Replacements in a nanobody against a ribosome-associated heat shock protein

The target is a Thermotogota ribosome-associated heat shock protein implicated in recycling of the 50S subunit.

Target sequence, possibly one domain of the protein: MRLDKFLKTNRIIKRRTVAQEVAKAGLVKKDGRILKPSYEVKPGDILEVSYGRRTLKILVTDDMKYQILEERFRGDEDEESN

Starting nanobody, numbered sequentially rather than by an antibody scheme: QVQLQESGGGLVQAGGSLRLSCAASGRTFSSHNMGWFRQAPGKEREFVAAVWKSGSKAYNADSVKGRFTISRDNAKNTVSLQMNSLKPEDTAVYYCAALVDGGGRGPPNYYWGQGTQVTVSS

Folding the sequences together gives this model.
Amino acid sequence: MRLDKFLKTNRIIKRRTVAQEVAKAGLVKKDGRILKPSYEVKPGDILEVSYGRRTLKILVTDDMKYQILEERFRGDEDEESN
Amino acid sequence: QVQLQESGGGLVQAGGSLRLSCAASGRTFSSHNMGWFRQAPGKEREFVAAVWKSGSKAYNADSVKGRFTISRDNAKNTVSLQMNSLKPEDTAVYYCAALVDGGGRGPPNYYWGQGTQVTVSS
Repeated sequence: MRLDKFLKTNRIIKRRTVAQEVAKAGLVKKDGRILKPSYEVKPGDILEVSYGRRTLKILVTDDMKYQILEERFRGDEDEESN
Repeated sequence: QVQLQESGGGLVQAGGSLRLSCAASGRTFSSHNMGWFRQAPGKEREFVAAVWKSGSKAYNADSVKGRFTISRDNAKNTVSLQMNSLKPEDTAVYYCAALVDGGGRGPPNYYWGQGTQVTVSS
């Protein structure tokens, strides 16, 4: 399954065209390497996806779903002090 | 709520073997995929292996593929990590974890053990 389809199908990114743009922007990585939207996702892959205020580290499972390994939020760290 | 306690860590020669065990308490063990993570000094915690809640599928990080085998015994509420052909770079604190299902709903509230030290010497 293509990376952009995987992100859309699993509702990690709602629209496939946005998933393509996110991957092209270097926001989807495996082992620190940036993945293209056409990357063939495999079970056992560990992916880091940054989209919006959220960064996910996930394990791709054998039914082409995922397990969350780690989750971070930029907004929580970047709360404005007034 | 799940409480996790690792055991089986220690000092071992390079090329040797070690078996880690994780005892889980609480009612959520069978409803979670389970995993092992490790953290070497000065490094971020990294994924090592995971096993399905049914025990039928397992996943290993590339760095340990072919050397480590994760398994679980749902009757005893335990998860184990068999580590073979150990290398000095495997030296780390190893943590047992209950994993959060990405397909479901829920907070990013991972259950972690206290860790067990594994030291591999040459």

All the structures and binding effects described here are computed, and none has been measured.

1. The starting binder has no reliable modelled position on the target, so its CDR1 residue Asn33 has no identifiable partner. What is the expected binding outcome of N33E? Probably diminished binding. The replacement adds a negative charge, but the variant cannot be placed either, so no contact explains the loss. The starting design remains the parent sequence, the best so far and the basis for comparison.

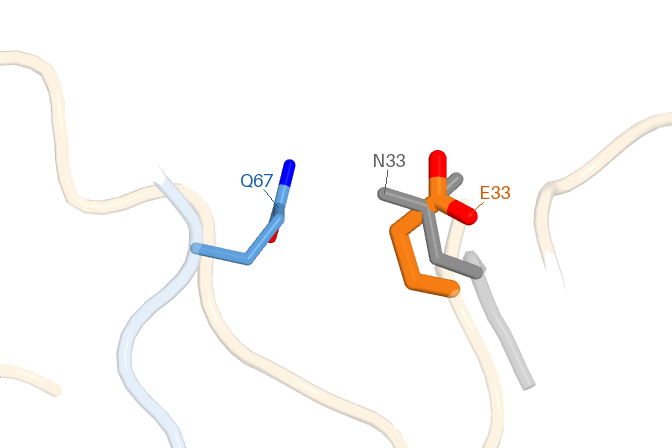
N33E is shown near target Gln67, with the old side chain in gray, the new one in orange and the target in blue. Each close-up shows one of several predicted models, with close polar atoms joined by dashes; the text goes by what most predictions agree on, which may be fewer bonds.

2. Binder Lys57, in CDR2, likewise has no established contacts. Is K57L a neutral change as far as binding goes? Yes, it is predicted to be about neutral. Trading a positive charge for a hydrophobic side chain leaves the binding geometry unresolved, and Lys57 stays.

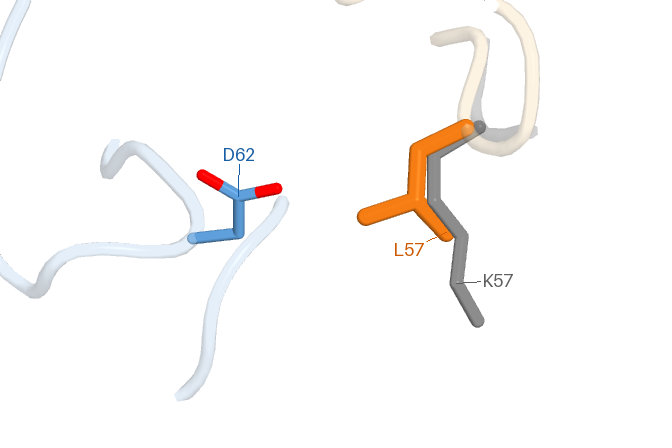
K57L is shown near target Asp62, with the old binder laid onto the new pose.

3. Binder Lys57 and Tyr59 in CDR2 and Asp101 in CDR3 all lack known partners. What does K57R/Y59L/D101Y do to affinity for the target? It reduces the predicted affinity. The complex is still uncertain, and no single replacement can be blamed. All three are dropped.

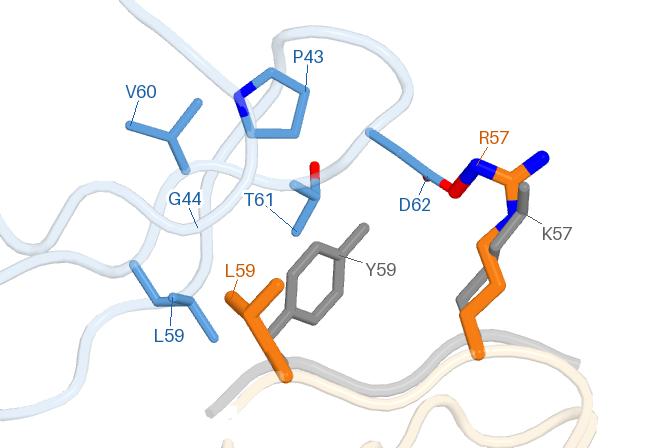
K57R/Y59L is shown with target Pro43, Gly44 and Leu59 through Asp62.

4. True or false: Y110I, at a CDR3 tyrosine with no defined contacts, would cost the binder some of its binding. False; predicted binding is retained. Losing the aromatic ring makes little difference in this poorly placed binder, and the parent sequence keeps Tyr110.

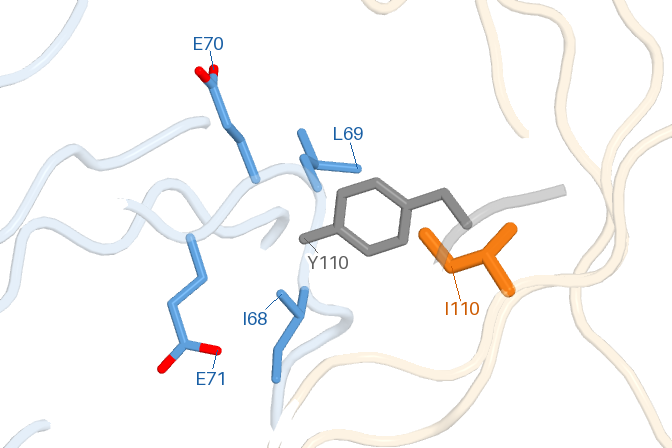
Y110I is shown with target Ile68, Leu69, Glu70 and Glu71.

5. What should we expect from N33L/Y59E/Y110E, which changes a residue in each CDR, none with a dependable partner? Weaker binding is predicted. Two aromatic side chains become acidic and an amide becomes hydrophobic, but their effects cannot be separated, and the binder's position stays unclear. The set is discarded.

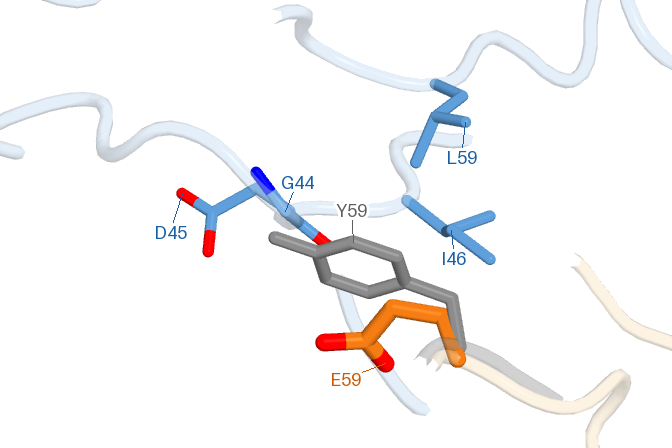
Y59E is shown with target Gly44, Asp45, Ile46 and Leu59, with the old binder superimposed on the new pose.

6. Binder Asn33, Tyr110 and the CDR3 residue Gly102 have no contacts we can trust. Is N33S/G102S/Y110F neutral for binding? No, it is predicted to be detrimental. Each replacement is chemically modest, and the uncertain structure offers no explanation. The parent sequence stands.

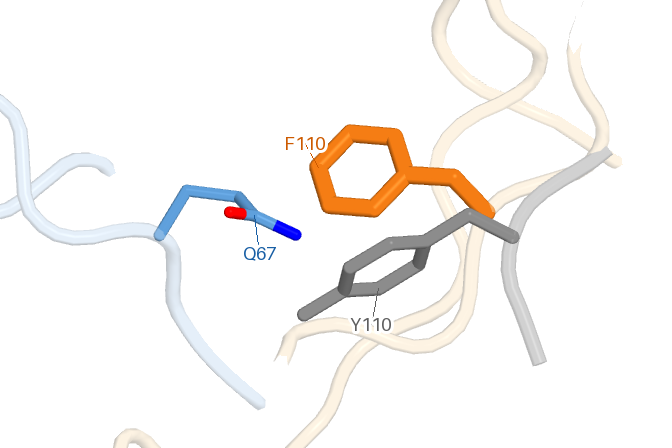
Y110F is shown near target Gln67, with the old binder laid onto the new pose.

7. Binder Gly103, in CDR3, has no assigned partner either. What does G103Y do to affinity? It leaves the computed affinity about where it was. The added ring does not settle the binder onto a site, and it is not carried forward.

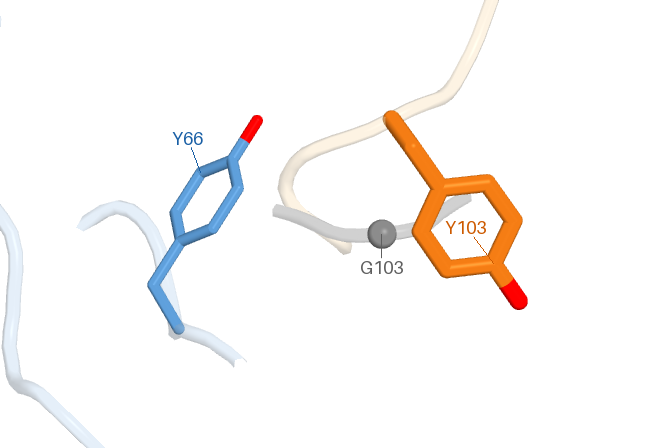
G103Y is shown near target Tyr66.

8. True or false: Y59W, enlarging a CDR2 aromatic whose contacts are undetermined, would cost some binding. False; modelled binding is roughly retained. The complex is no better defined with tryptophan, so binder Tyr59 remains.

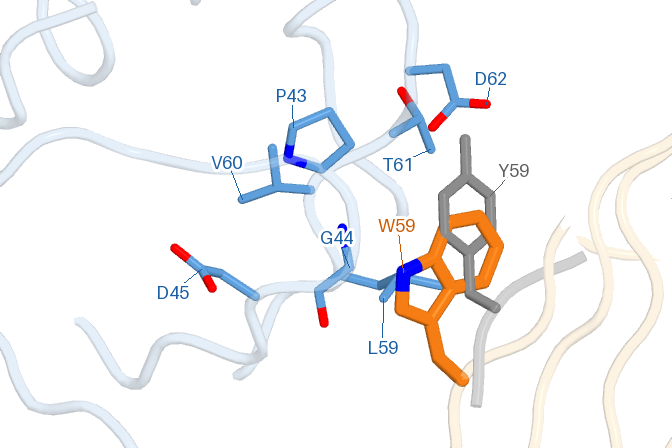
Y59W is shown with target Pro43 through Asp45 and Leu59 through Asp62.

9. Binder Gly102 still has no known partner. What is the expected outcome of G102L? Probably diminished binding. Leucine may be too bulky for this part of CDR3, though without a credible complex that is only a guess. The replacement is dropped.

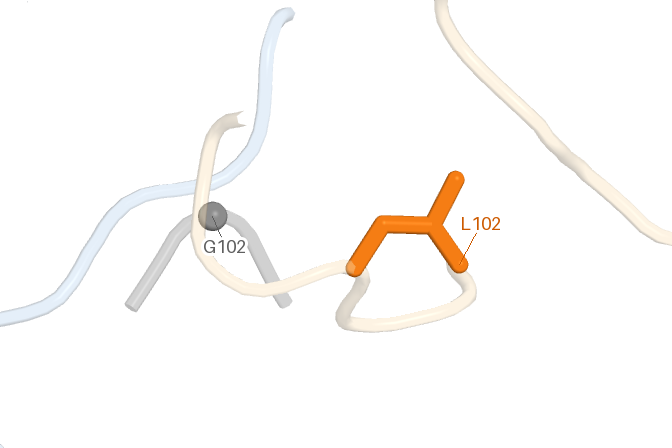
G102L is shown with the old binder laid onto the new pose and no target residue near enough to draw.

10. Binder Trp52 is a bulky CDR2 residue with no established contacts. Is W52M a neutral change? No, it is predicted to be beneficial. The binder now takes a credible position, with Met52 resting against target Thr61. A slimmer, flexible hydrophobic side chain plausibly fits where the rigid indole does not. W52M enters the parent sequence.

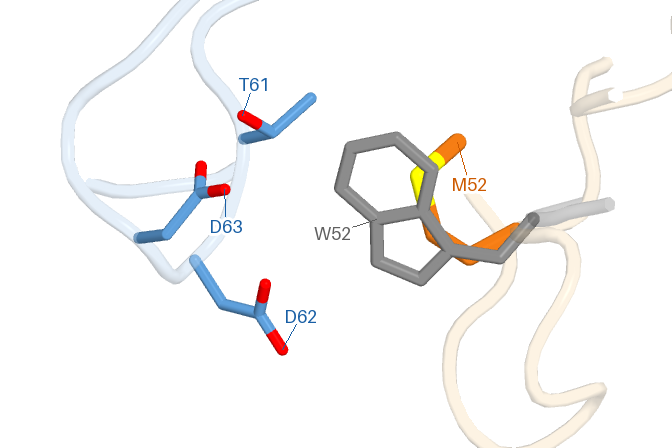
W52M is shown with target Thr61, Asp62 and Asp63.

11. Binder Tyr59 now lies against target Pro43, Gly44 and Leu59 and hydrogen-bonds to the backbone of target Asp62. What does Y59E do to affinity? It raises the predicted affinity. The binder shifts, and Glu59 forms a salt bridge with target Lys30, although it also sits near the like charges of target Asp31 and Asp45. In the binder's framework, Phe47 gains packing and a backbone hydrogen bond with target Glu70, while binder Glu46 comes close to that same acid. The gain may owe as much to this repositioning as to the salt bridge. Y59E is kept, although it belongs to the losing set in trial 5, where both its companions and the parent sequence differ.

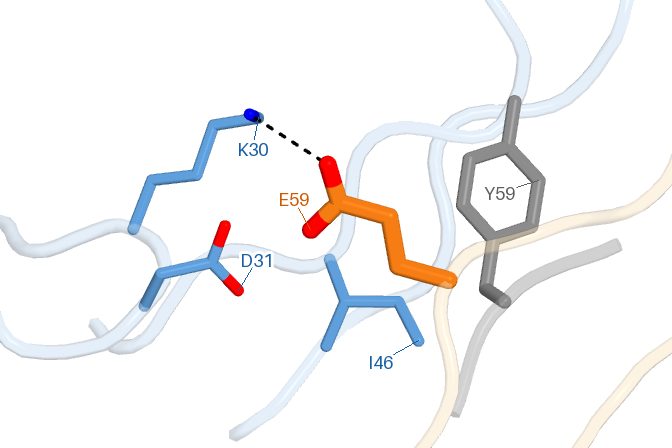
Y59E is shown with target Lys30, Asp31 and Ile46, with the old binder superimposed on the new pose.

12. Binder Arg105, in CDR3, only grazes target Ile68. True or false: R105Y would cost some binding. True, a loss is predicted. Tyr105 leans on target Arg11 and hydrogen-bonds to its backbone, and binder Glu59 gains contact with target Ile46. However, Glu59 loses its salt bridge to target Lys30, and binder Pro107 leaves target Ile68. These losses elsewhere seem to outweigh the gains, and Arg105 stays.

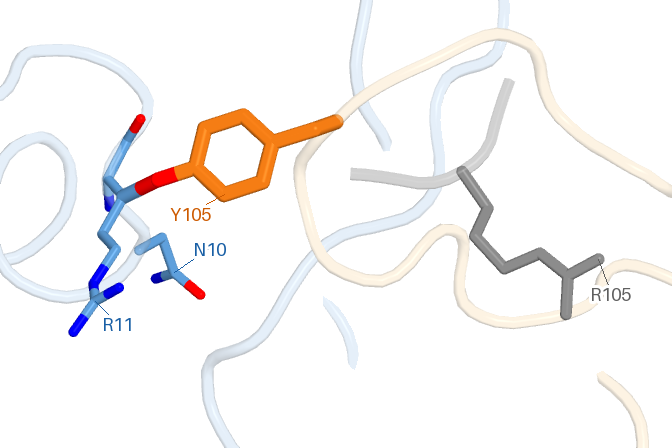
R105Y is shown with target Asn10 and Arg11, with the old binder laid onto the new pose.

13. Binder Met52 now sits against target Gly44, Leu59 and Thr61. What is the expected outcome of M52N? Probably greatly diminished binding. The binder can no longer be placed reliably. Short, polar asparagine presumably cannot cover this patch as methionine does. Taken with the tryptophan result, this suggests a need for hydrophobic reach without excess bulk. Met52 is retained.

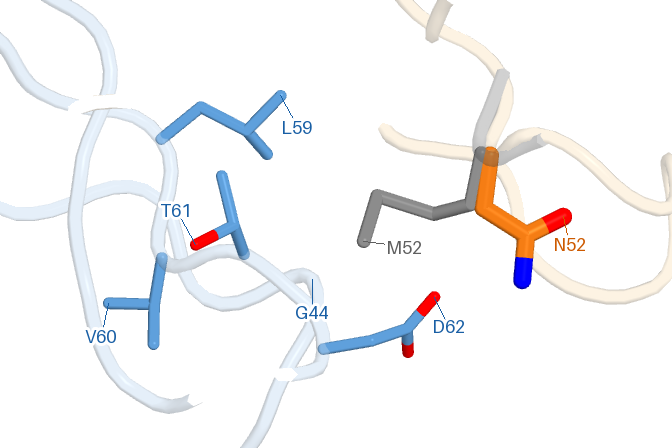
M52N is shown with target Gly44 and Leu59 through Asp62, with the variant laid onto the earlier design's pose.

14. In the binder's CDR3, Gly102 makes no lasting contact, Pro107 rests on target Ile68, and Tyr110 hydrogen-bonds to the backbone of that isoleucine. Is G102A/P107D/Y110A neutral for binding? No, it is predicted to be beneficial. Asp107 and Ala110 have no steady partners, but Ala102 makes a backbone-to-backbone hydrogen bond with target Tyr66 and nestles against target Tyr66 and Ile68. Binder Asn33, Leu99 and Asn109 gain packing against target Gln67, Leu69 and Ile68, respectively. The loop appears to lie more snugly along this target strand, though no single replacement can take the credit. All three join the parent sequence.

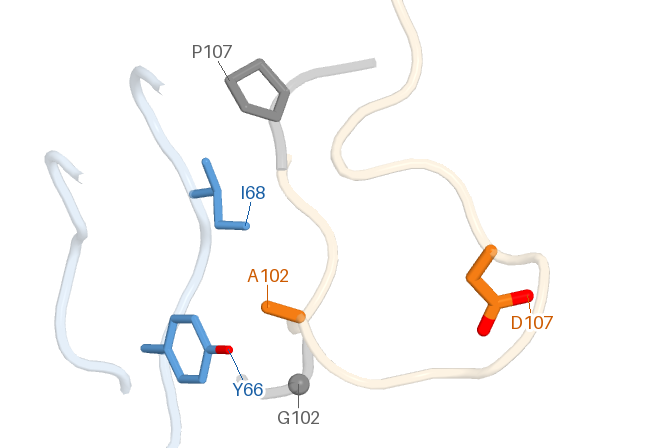
G102A/P107D is shown with target Tyr66 and Ile68, with the old binder superimposed on the new pose.

15. In this parent sequence, binder Arg105 has no persistent contact with the target. What does R105Y do to affinity now? It leaves the predicted affinity essentially alone. Tyr105 finds no steady partner either. The contacts lost in trial 12 are already absent here, which may be why the same replacement now costs nothing appreciable. It is not adopted.

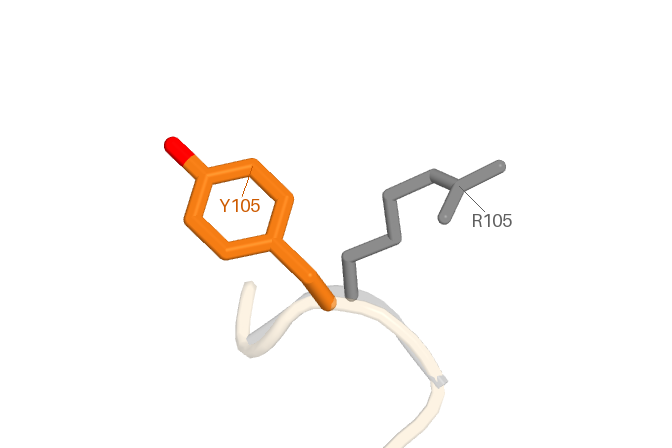
R105Y is shown with no target residue near enough to draw.

16. Binder Asn33 touches target Leu59 and Gln67 and hydrogen-bonds to the glutamine. True or false: N33S would cost some binding. True, modelled binding falls. Ser33 only brushes those residues, and the hydrogen bond disappears. Serine is probably too short, and the easing of a like-charge approach between binder Glu59 and target Asp31 does not appear to compensate. Asn33 stays.

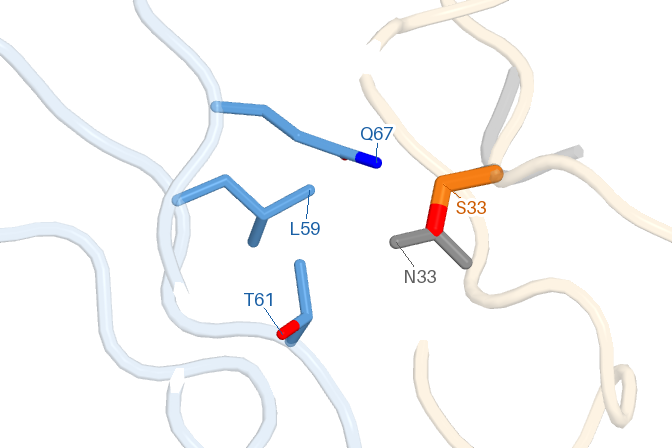
N33S is shown with target Leu59, Thr61 and Gln67.

17. Binder Asn33 has those same contacts. In CDR3, Leu99 lies against target Gln67 and Leu69 and makes a backbone hydrogen bond to Gln67, which binder Val100 just skims. What is the expected outcome of N33H/L99I/V100L? Probably much weaker binding. The variant has no dependable position on the target. Larger or differently branched side chains may spoil the close fit around target Gln67, but the individual effects are unknown. The set is discarded.

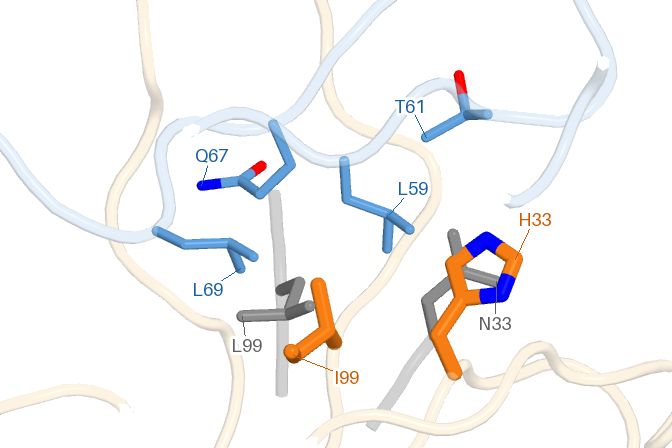
N33H/L99I is shown with target Leu59, Thr61, Gln67 and Leu69.

The best design overall carries W52M/Y59E/G102A/P107D/Y110A. It is predicted to bind far better than the start, with a confidently modelled interface.

Final sequence: QVQLQESGGGLVQAGGSLRLSCAASGRTFSSHNMGWFRQAPGKEREFVAAVMKSGSKAENADSVKGRFTISRDNAKNTVSLQMNSLKPEDTAVYYCAALVDAGGRGDPNAYWGQGTQVTVSS

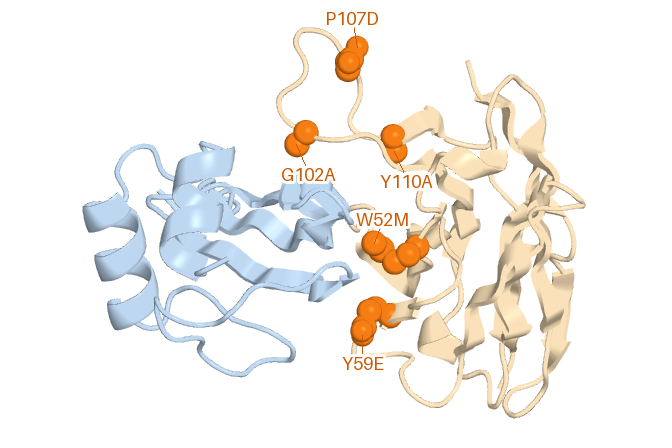
The whole final complex is shown with the target in pale blue, the binder in pale orange and the side chains that differ from the start as orange spheres.

What, then, does this target want from a binder? The predictions favor a close fit along the target strand from Tyr66 to Glu70. On the binder, that means a small residue such as Ala102 pairing backbones with target Tyr66, Leu99 covering target Gln67 and Leu69, and the amide of Asn33 reaching target Gln67. They also favor flexible, hydrophobic Met52 against target Pro43, Gly44, Leu59 and Thr61. The binder's framework aromatics Phe37 and Phe47 add cover over target Leu69.

Modelled salt bridges join binder Glu44, Lys57 and Lys65 to target Arg72, Asp45 and Asp31, respectively, though no trial tests them in this arrangement. With Met52 present, glutamate is favored over tyrosine at binder position 59. In the final complex it touches target Ile46 without the Lys30 salt bridge, and target Asp31 remains close to it.

The predictions argue against a bulky ring or a short polar side chain at binder position 52, against shortening Asn33, and against reshaping positions 33, 99 and 100 together. They give no reason to put tyrosine at position 105, where it either finds no partner or gains contacts at the expense of others.